The target is a DUF1697 domain-containing protein.

Target sequence: MTRYVALLRAVNIGGGSSMVMTELKEVFVSCGFDGVATYIQSGNVVFGCPETDEVAILAEIDRGIKQRWGRDVPVLLRSLAELDAMIAANPYLDVQTDHTKLLVTMLSSDPGADKQAALAAPPGETGTLTLLGRDVFVHVPDGYGRSKLSNAFVEKKTGVVGTTRNWRSVLKLRDMAAA

Starting minibinder sequence: MSDEEILAALQAIQNRLYYAQYQARKRLYAAFLSGRDTSGIERELADLRRRAKVIRKMIKEQRERIKRAKQ

Backbone model:
Amino acid sequence: MTRYVALLRAVNIGGGSSMVMTELKEVFVSCGFDGVATYIQSGNVVFGCPETDEVAILAEIDRGIKQRWGRDVPVLLRSLAELDAMIAANPYLDVQTDHTKLLVTMLSSDPGADKQAALAAPPGETGTLTLLGRDVFVHVPDGYGRSKLSNAFVEKKTGVVGTTRNWRSVLKLRDMAAA
Amino acid sequence: MSDEEILAALQAIQNRLYYAQYQARKRLYAAFLSGRDTSGIERELADLRRRAKVIRKMIKEQRERIKRAKQ
Repeated sequence: MTRYVALLRAVNIGGGSSMVMTELKEVFVSCGFDGVATYIQSGNVVFGCPETDEVAILAEIDRGIKQRWGRDVPVLLRSLAELDAMIAANPYLDVQTDHTKLLVTMLSSDPGADKQAALAAPPGETGTLTLLGRDVFVHVPDGYGRSKLSNAFVEKKTGVVGTTRNWRSVLKLRDMAAA
Repeated sequence: MSDEEILAALQAIQNRLYYAQYQARKRLYAAFLSGRDTSGIERELADLRRRAKVIRKMIKEQRERIKRAKQ
């Protein structure tokens, strides 16, 4: 039995996108997943299943979401082991103790070494970012709202779909997955 | 090089050092799980961390130069 976190991209975008977290939980239960729990309103779902093929797991989730809401919602997946590795890898923990200034943009795939080497903050930006594997670590000393290092910026530079969470949420989701 | 170009170059070096640390940690974990000697990788990682600390200081100093030049 492997523990996972699913992260939905762009949950509750305006218009007809009303996704209630209790209904999202029910969709994951209907996929046959164990110990399903949601965290806050951002589309974070913790669960267990014996399957280890990420593509197969995501296909089941996509089918359930499409059946319930008629929508294709990008979903990212991380195992507990991947979350532990991510937390150990964050280079900005050495220089920032205020976790409100730390974020991670999780990507659906590894963009490769060329994208890793090329990823840089635009001129004038006080924040920094680093791509390690399929996670982009973001440090924003002046706050995320003032930074150009948005989810859209990262997706544009890497060419890969992603979703962004603050560091506190990453730590909480990891703890929930380990419980 | 302009002050901004120097900062960008230092940040590129920092990016490479973070990536090298990431790759070394992966090799360290694999060696640990297989019962192999980890001391060489541990020394490599310590060296990379020392170099990253130097680059971090240089970036901080370069940012202060840029800030003063805008006064």

All structures and effects described here come from computation, not from experiment.

Q: What does Glu61Arg do in the binder's second helix, where Glu61 has no lasting contact with the target?

A: It is predicted to be helpful and enters the working design. Arg61 makes no steady contact either, so the contacts do not explain the gain.

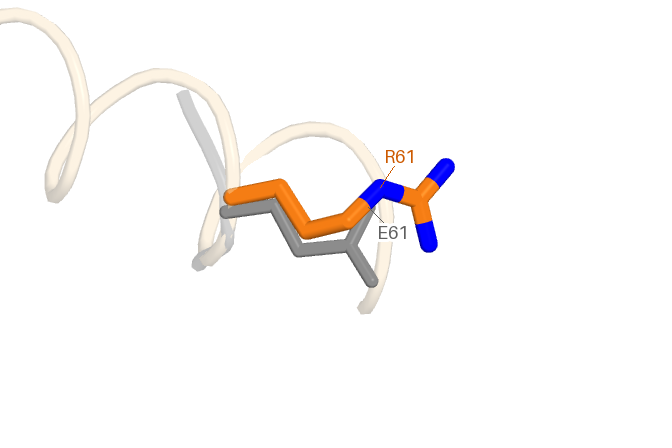
Glu61Arg, with the old side chain gray and the new one orange; target residues, blue in other close-ups, are too distant to be drawn. Only one of the repeated predictions is pictured each time, with dashes for its possible hydrogen bonds; some don't hold up in repeat predictions, and the text doesn't count them.

Q: Tyr19, in the binder's first helix, rests against the target's Gln116 and Leu132. How does Tyr19Phe fare?

A: The substitution is predicted to be harmful, so tyrosine stays. Phenylalanine touches the same two residues, leaving the cost of removing the hydroxyl unexplained.

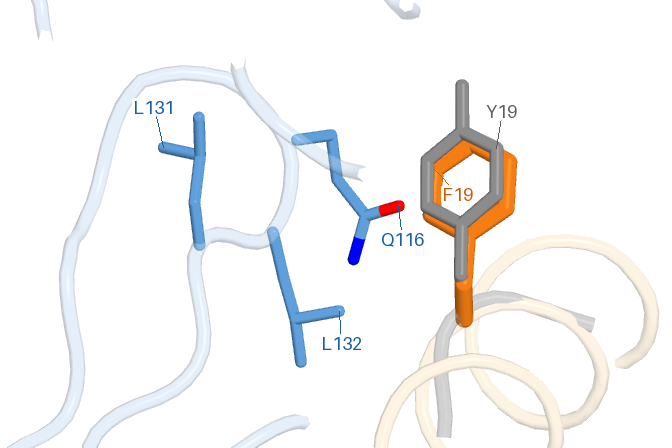
Tyr19Phe beside target residues Gln116, Leu131 and Leu132.

Q: In the same helix, Gln21 has no steady partner, while Tyr22 lies against the target's Ala89, Leu132 and Gly133. What comes of Gln21His/Tyr22Gly?

A: The pair is predicted to be helpful and is carried forward. His21 meets target Pro91 and hydrogen-bonds to Asp94, while Gly22 only grazes the surface. The binder shifts: its Gln23 reaches target Leu132 and its Arg25 bonds to the backbone of target Ala88, while its Asn15 loses hydrogen bonds to target Gln116 and its Tyr18 leaves target Pro91. Removing a bulky ring may let the helix settle closer, though neither substitution is tested alone.

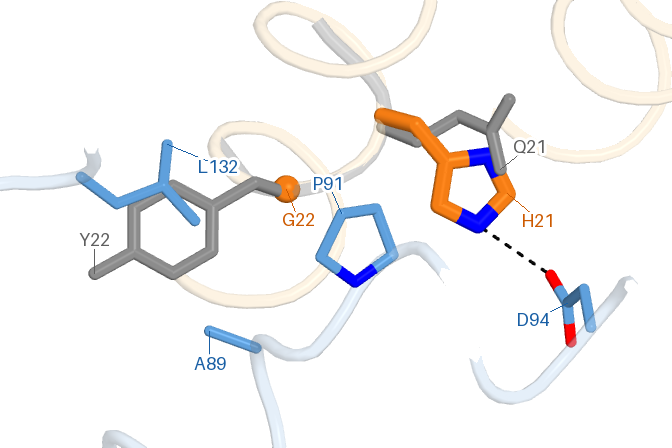
Gln21His/Tyr22Gly, with the old binder laid onto the new pose, near target Ala89, Pro91, Asp94 and Leu132.

Q: Binder Asn15 now brushes the target's Leu119, Ala120 and Leu129, and binder His21 engages Pro91 and Asp94. What about Asn15Asp/His21Arg?

A: This is predicted to be very harmful and is dropped. The binder can no longer be placed reliably. Arginine may fit poorly in the histidine's place, or the new negative charge may be unwelcome.

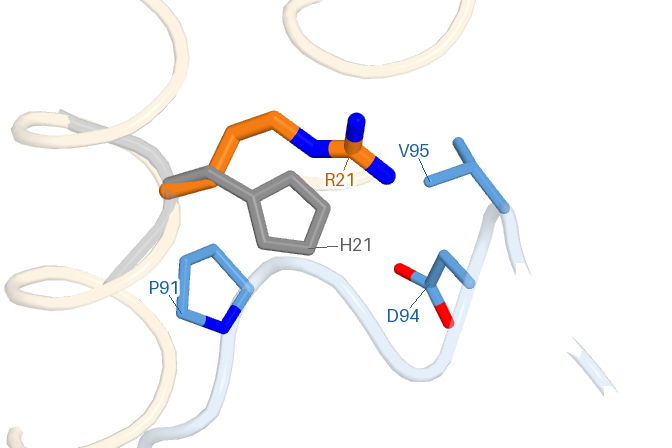
His21Arg overlaid on the earlier pose, with target Pro91, Asp94 and Val95.

Q: The binder's Tyr29, in the first helix, covers target Asp84, Ala85 and Ala88, and its Arg49, in the second, forms a salt bridge with target Asp94. What follows from Tyr29Phe/Arg49Trp?

A: A strongly harmful effect is predicted, and the working design stands. No dependable pose emerges. Tryptophan cannot keep the salt bridge, a plausible cause, but the missing tyrosine hydroxyl could also matter.

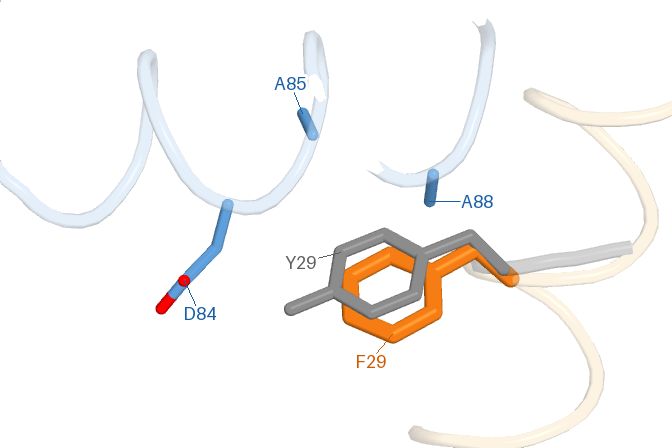
Tyr29Phe overlaid on the earlier pose, with target Asp84, Ala85 and Ala88.

Q: Arg63, in the binder's second helix, hydrogen-bonds to the backbone of Glu125 and leans on Thr126 in a target loop. What does Arg63Lys do?

A: It is predicted to be harmful, so arginine remains. Lys63 has no stable contact, and binder Arg56 loses its contact with target Val95. Charge alone seems insufficient; the loop probably suits arginine's longer reach and multiple hydrogen-bond donors.

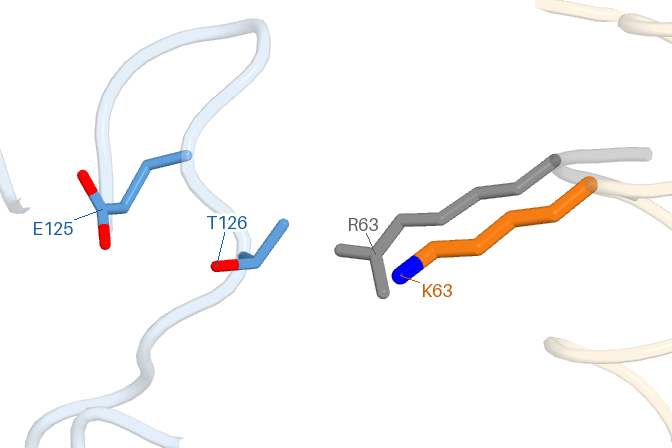
Arg63Lys beside target Glu125 and Thr126.

Q: Binder Gly22 lightly touches the target's Ala89, Pro91 and Leu132. What is the effect of Gly22Ala?

A: The added methyl group is predicted to be very harmful, and glycine is kept. The design has no trustworthy pose. Alanine normally favors a helix more than glycine does, so the likely problem is a lack of room against the target.

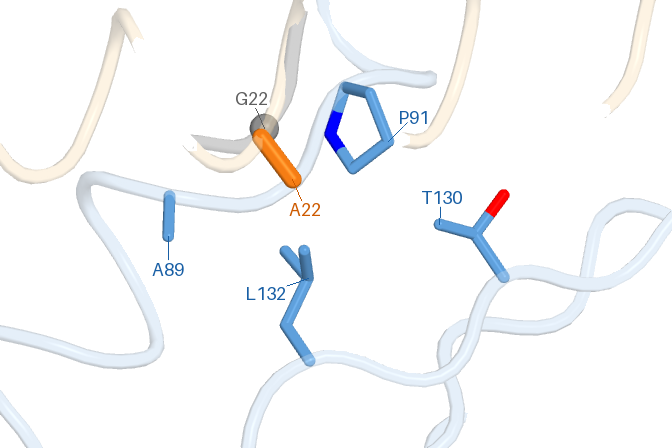
Gly22Ala overlaid on the earlier pose, with target Ala89, Pro91, Thr130 and Leu132.

Q: On the binder's first helix, Gln11 skims target Glu125 and Tyr18 sits against target Tyr92. How does Gln11His/Tyr18Glu turn out?

A: Predicted to be severely harmful, it is set aside. The binder's placement becomes uncertain. Trading an aromatic contact for a charge beside a largely nonpolar patch could be responsible, although His11 may contribute.

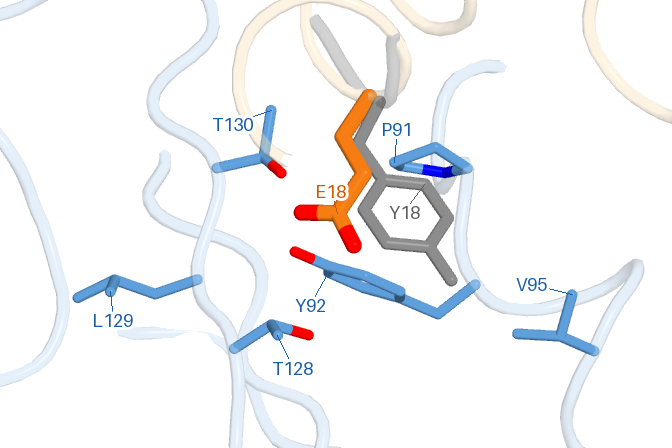
Tyr18Glu overlaid on the earlier pose, with target residues including Pro91, Tyr92 and Val95.

Q: Binder Arg25 lies along target Ala88, Ala89 and Asn90, bonding to the backbones of Ala88 and Asn90. Like binder Arg49, it forms a salt bridge with target Asp94. What happens with Arg25Gln/Arg49Ile?

A: The pair is predicted to be very harmful and is not kept. No convincing pose is found. Removing both positive partners of Asp94 at once may be the cause, but their shares cannot be separated.

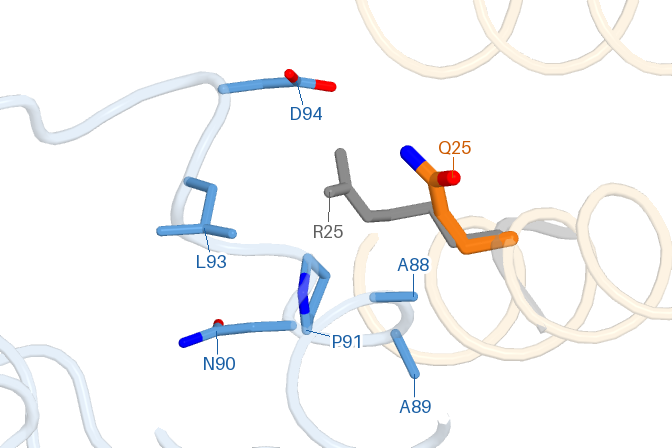
Arg25Gln overlaid on the earlier pose, with target residues including Ala88, Asn90 and Asp94.

Q: Binder Arg25 retains those contacts, and its neighbor Lys26 touches target Ala89. What does Arg25Asn/Lys26Leu bring?

A: A helpful effect is predicted, and both substitutions join the working design. Asn25 rests on target Ala89 and hydrogen-bonds to its backbone, while Leu26 spans Ala85 and Ala89. Leucine plausibly suits these small nonpolar side chains, though the credit belongs to the pair. The salt bridge from position 25 appears dispensable in this design, which retains Arg49.

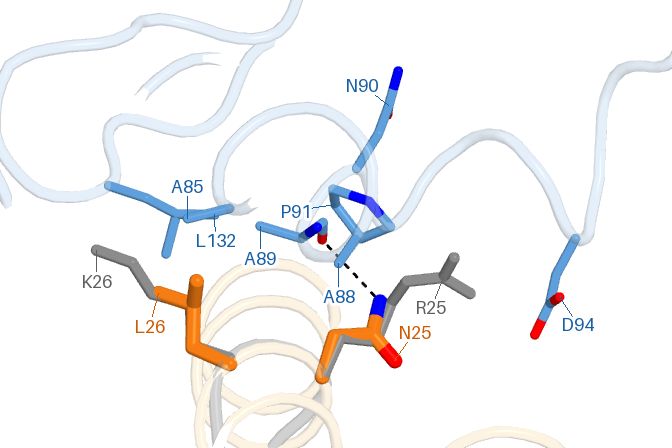
Arg25Asn/Lys26Leu with target residues including Ala85, Ala89 and Asp94.

Q: Binder Tyr29 still lies over Asp84, Ala85 and Ala88 on a target helix. How does Tyr29Val compare?

A: It is predicted to be harmful, so Tyr29 stays. Val29 scarcely reaches Ala88, although binder Asn25 gains a hydrogen bond to that residue's backbone. Valine is probably too short to cover this patch.

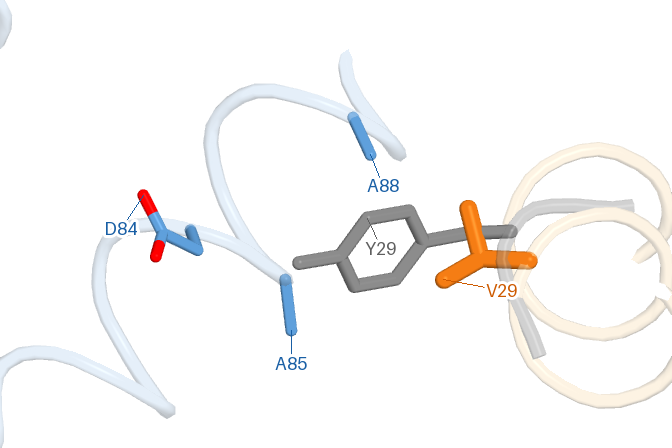
Tyr29Val beside target Asp84, Ala85 and Ala88.

Q: Binder Tyr19 now contacts the target's Gln116, Thr130 and Leu132. What about Tyr19Val?

A: This is predicted to be harmless but no real gain, and the working design is unchanged. Val19 keeps only Gln116, and binder Gln23 loses target Leu132. New contacts may compensate: binder Asn15 bonds to the backbones of target Gln116 and Ala117, and binder Tyr18 reaches target Thr130.

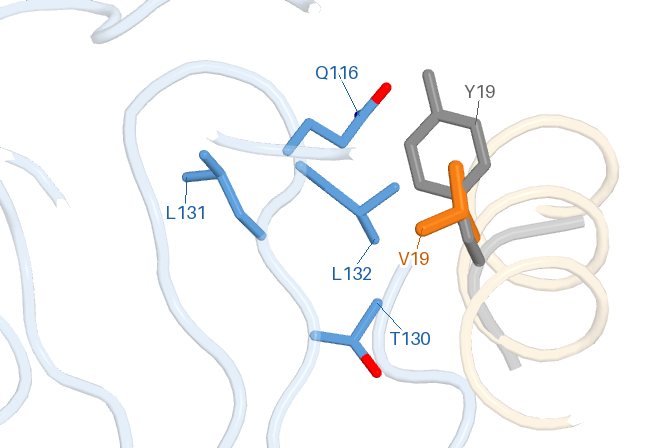
Tyr19Val beside target Gln116, Thr130, Leu131 and Leu132.

Q: With binder Tyr19 on that same patch and binder Arg49 paired with target Asp94, what does Tyr19Lys/Arg49Leu do?

A: The combination is predicted to be highly harmful and is discarded. It yields no reliable pose. Every design that replaces Arg49 fares this way, which points to the salt bridge, but each also carries a second substitution.

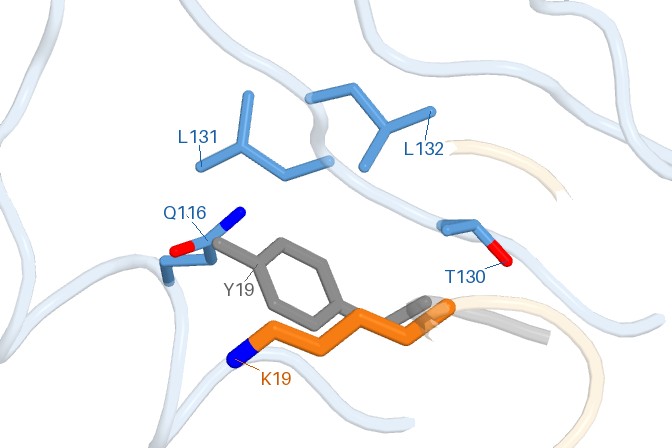
Tyr19Lys overlaid on the earlier pose, with target Gln116, Thr130, Leu131 and Leu132.

Q: Binder Asn25 bonds to the backbone of target Ala89, and binder Arg63 holds the target loop at Glu125 and Thr126. What results from Asn25Pro/Arg63Lys?

A: The prediction is very harmful, and neither substitution is adopted. The binder finds no well-defined position. Arg63Lys is unfavorable alone, and proline probably adds to the damage by distorting the first helix and removing the asparagine's hydrogen bond.

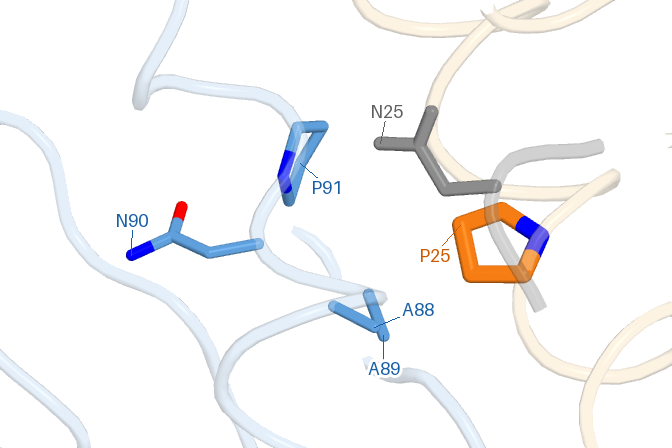
Asn25Pro overlaid on the earlier pose, with target Ala88, Ala89, Asn90 and Pro91.

Q: How does Tyr19Glu fare, replacing the binder's ring against target Gln116, Thr130 and Leu132?

A: It is predicted to be very harmful, and tyrosine is retained. Glu19 makes only glancing contact with those residues. A carboxylate is costly to remove from water and probably suits this partly nonpolar patch poorly.

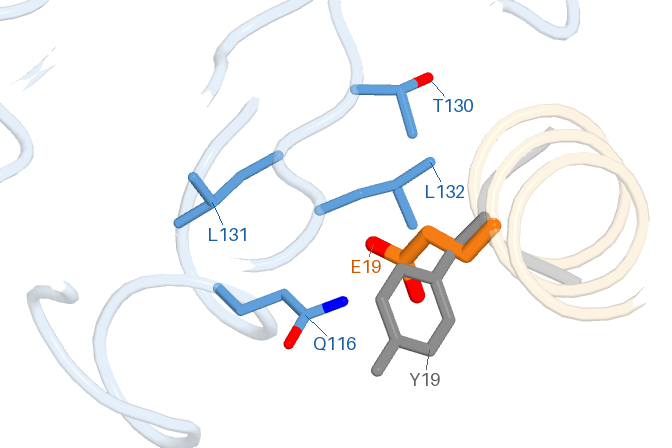
Tyr19Glu beside target Gln116, Thr130, Leu131 and Leu132.

Q: Which design is best overall?

A: The one carrying Gln21His/Tyr22Gly/Arg25Asn/Lys26Leu/Glu61Arg is predicted to be far better than the start, and its interface is modelled with confidence.

Final sequence: MSDEEILAALQAIQNRLYYAHGQANLRLYAAFLSGRDTSGIERELADLRRRAKVIRKMIKRQRERIKRAKQ

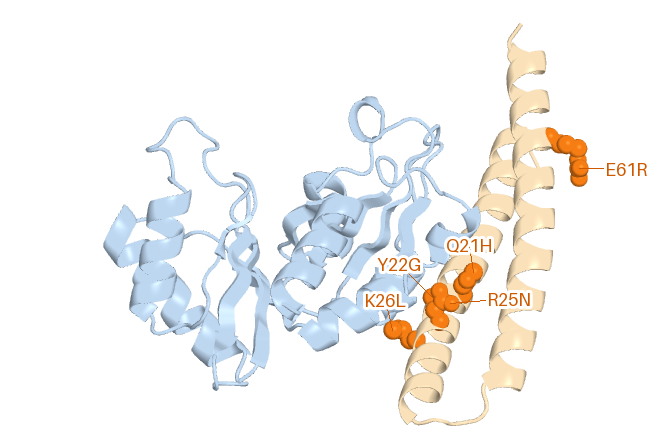
The final complex, with the target pale blue, the binder pale orange and side chains that differ from the start as orange spheres.

Q: What does this target want from a binder?

A: The predictions favor a first helix with glycine at position 22, where space seems tight. Around it, the binder's Tyr18 meets target Pro91 and Tyr92, its Gln23 meets Leu132, and its Asn25 bonds to the Ala89 backbone. The binder's nonpolar Leu26 and large Tyr29 cover the target's alanine-rich helix. Binder position 19 accepts tyrosine or valine, but phenylalanine does worse and glutamate far worse. The favored polar anchors are binder His21 and Arg49 at target Asp94, and binder Arg63 at the target's Glu125 backbone.

The predictions argue against enlarging Gly22, shrinking Tyr29 to valine or exchanging Arg63 for lysine. On the weaker evidence of paired substitutions, they also disfavor removing Arg49, or placing glutamate at 18, arginine at 21 or proline at 25.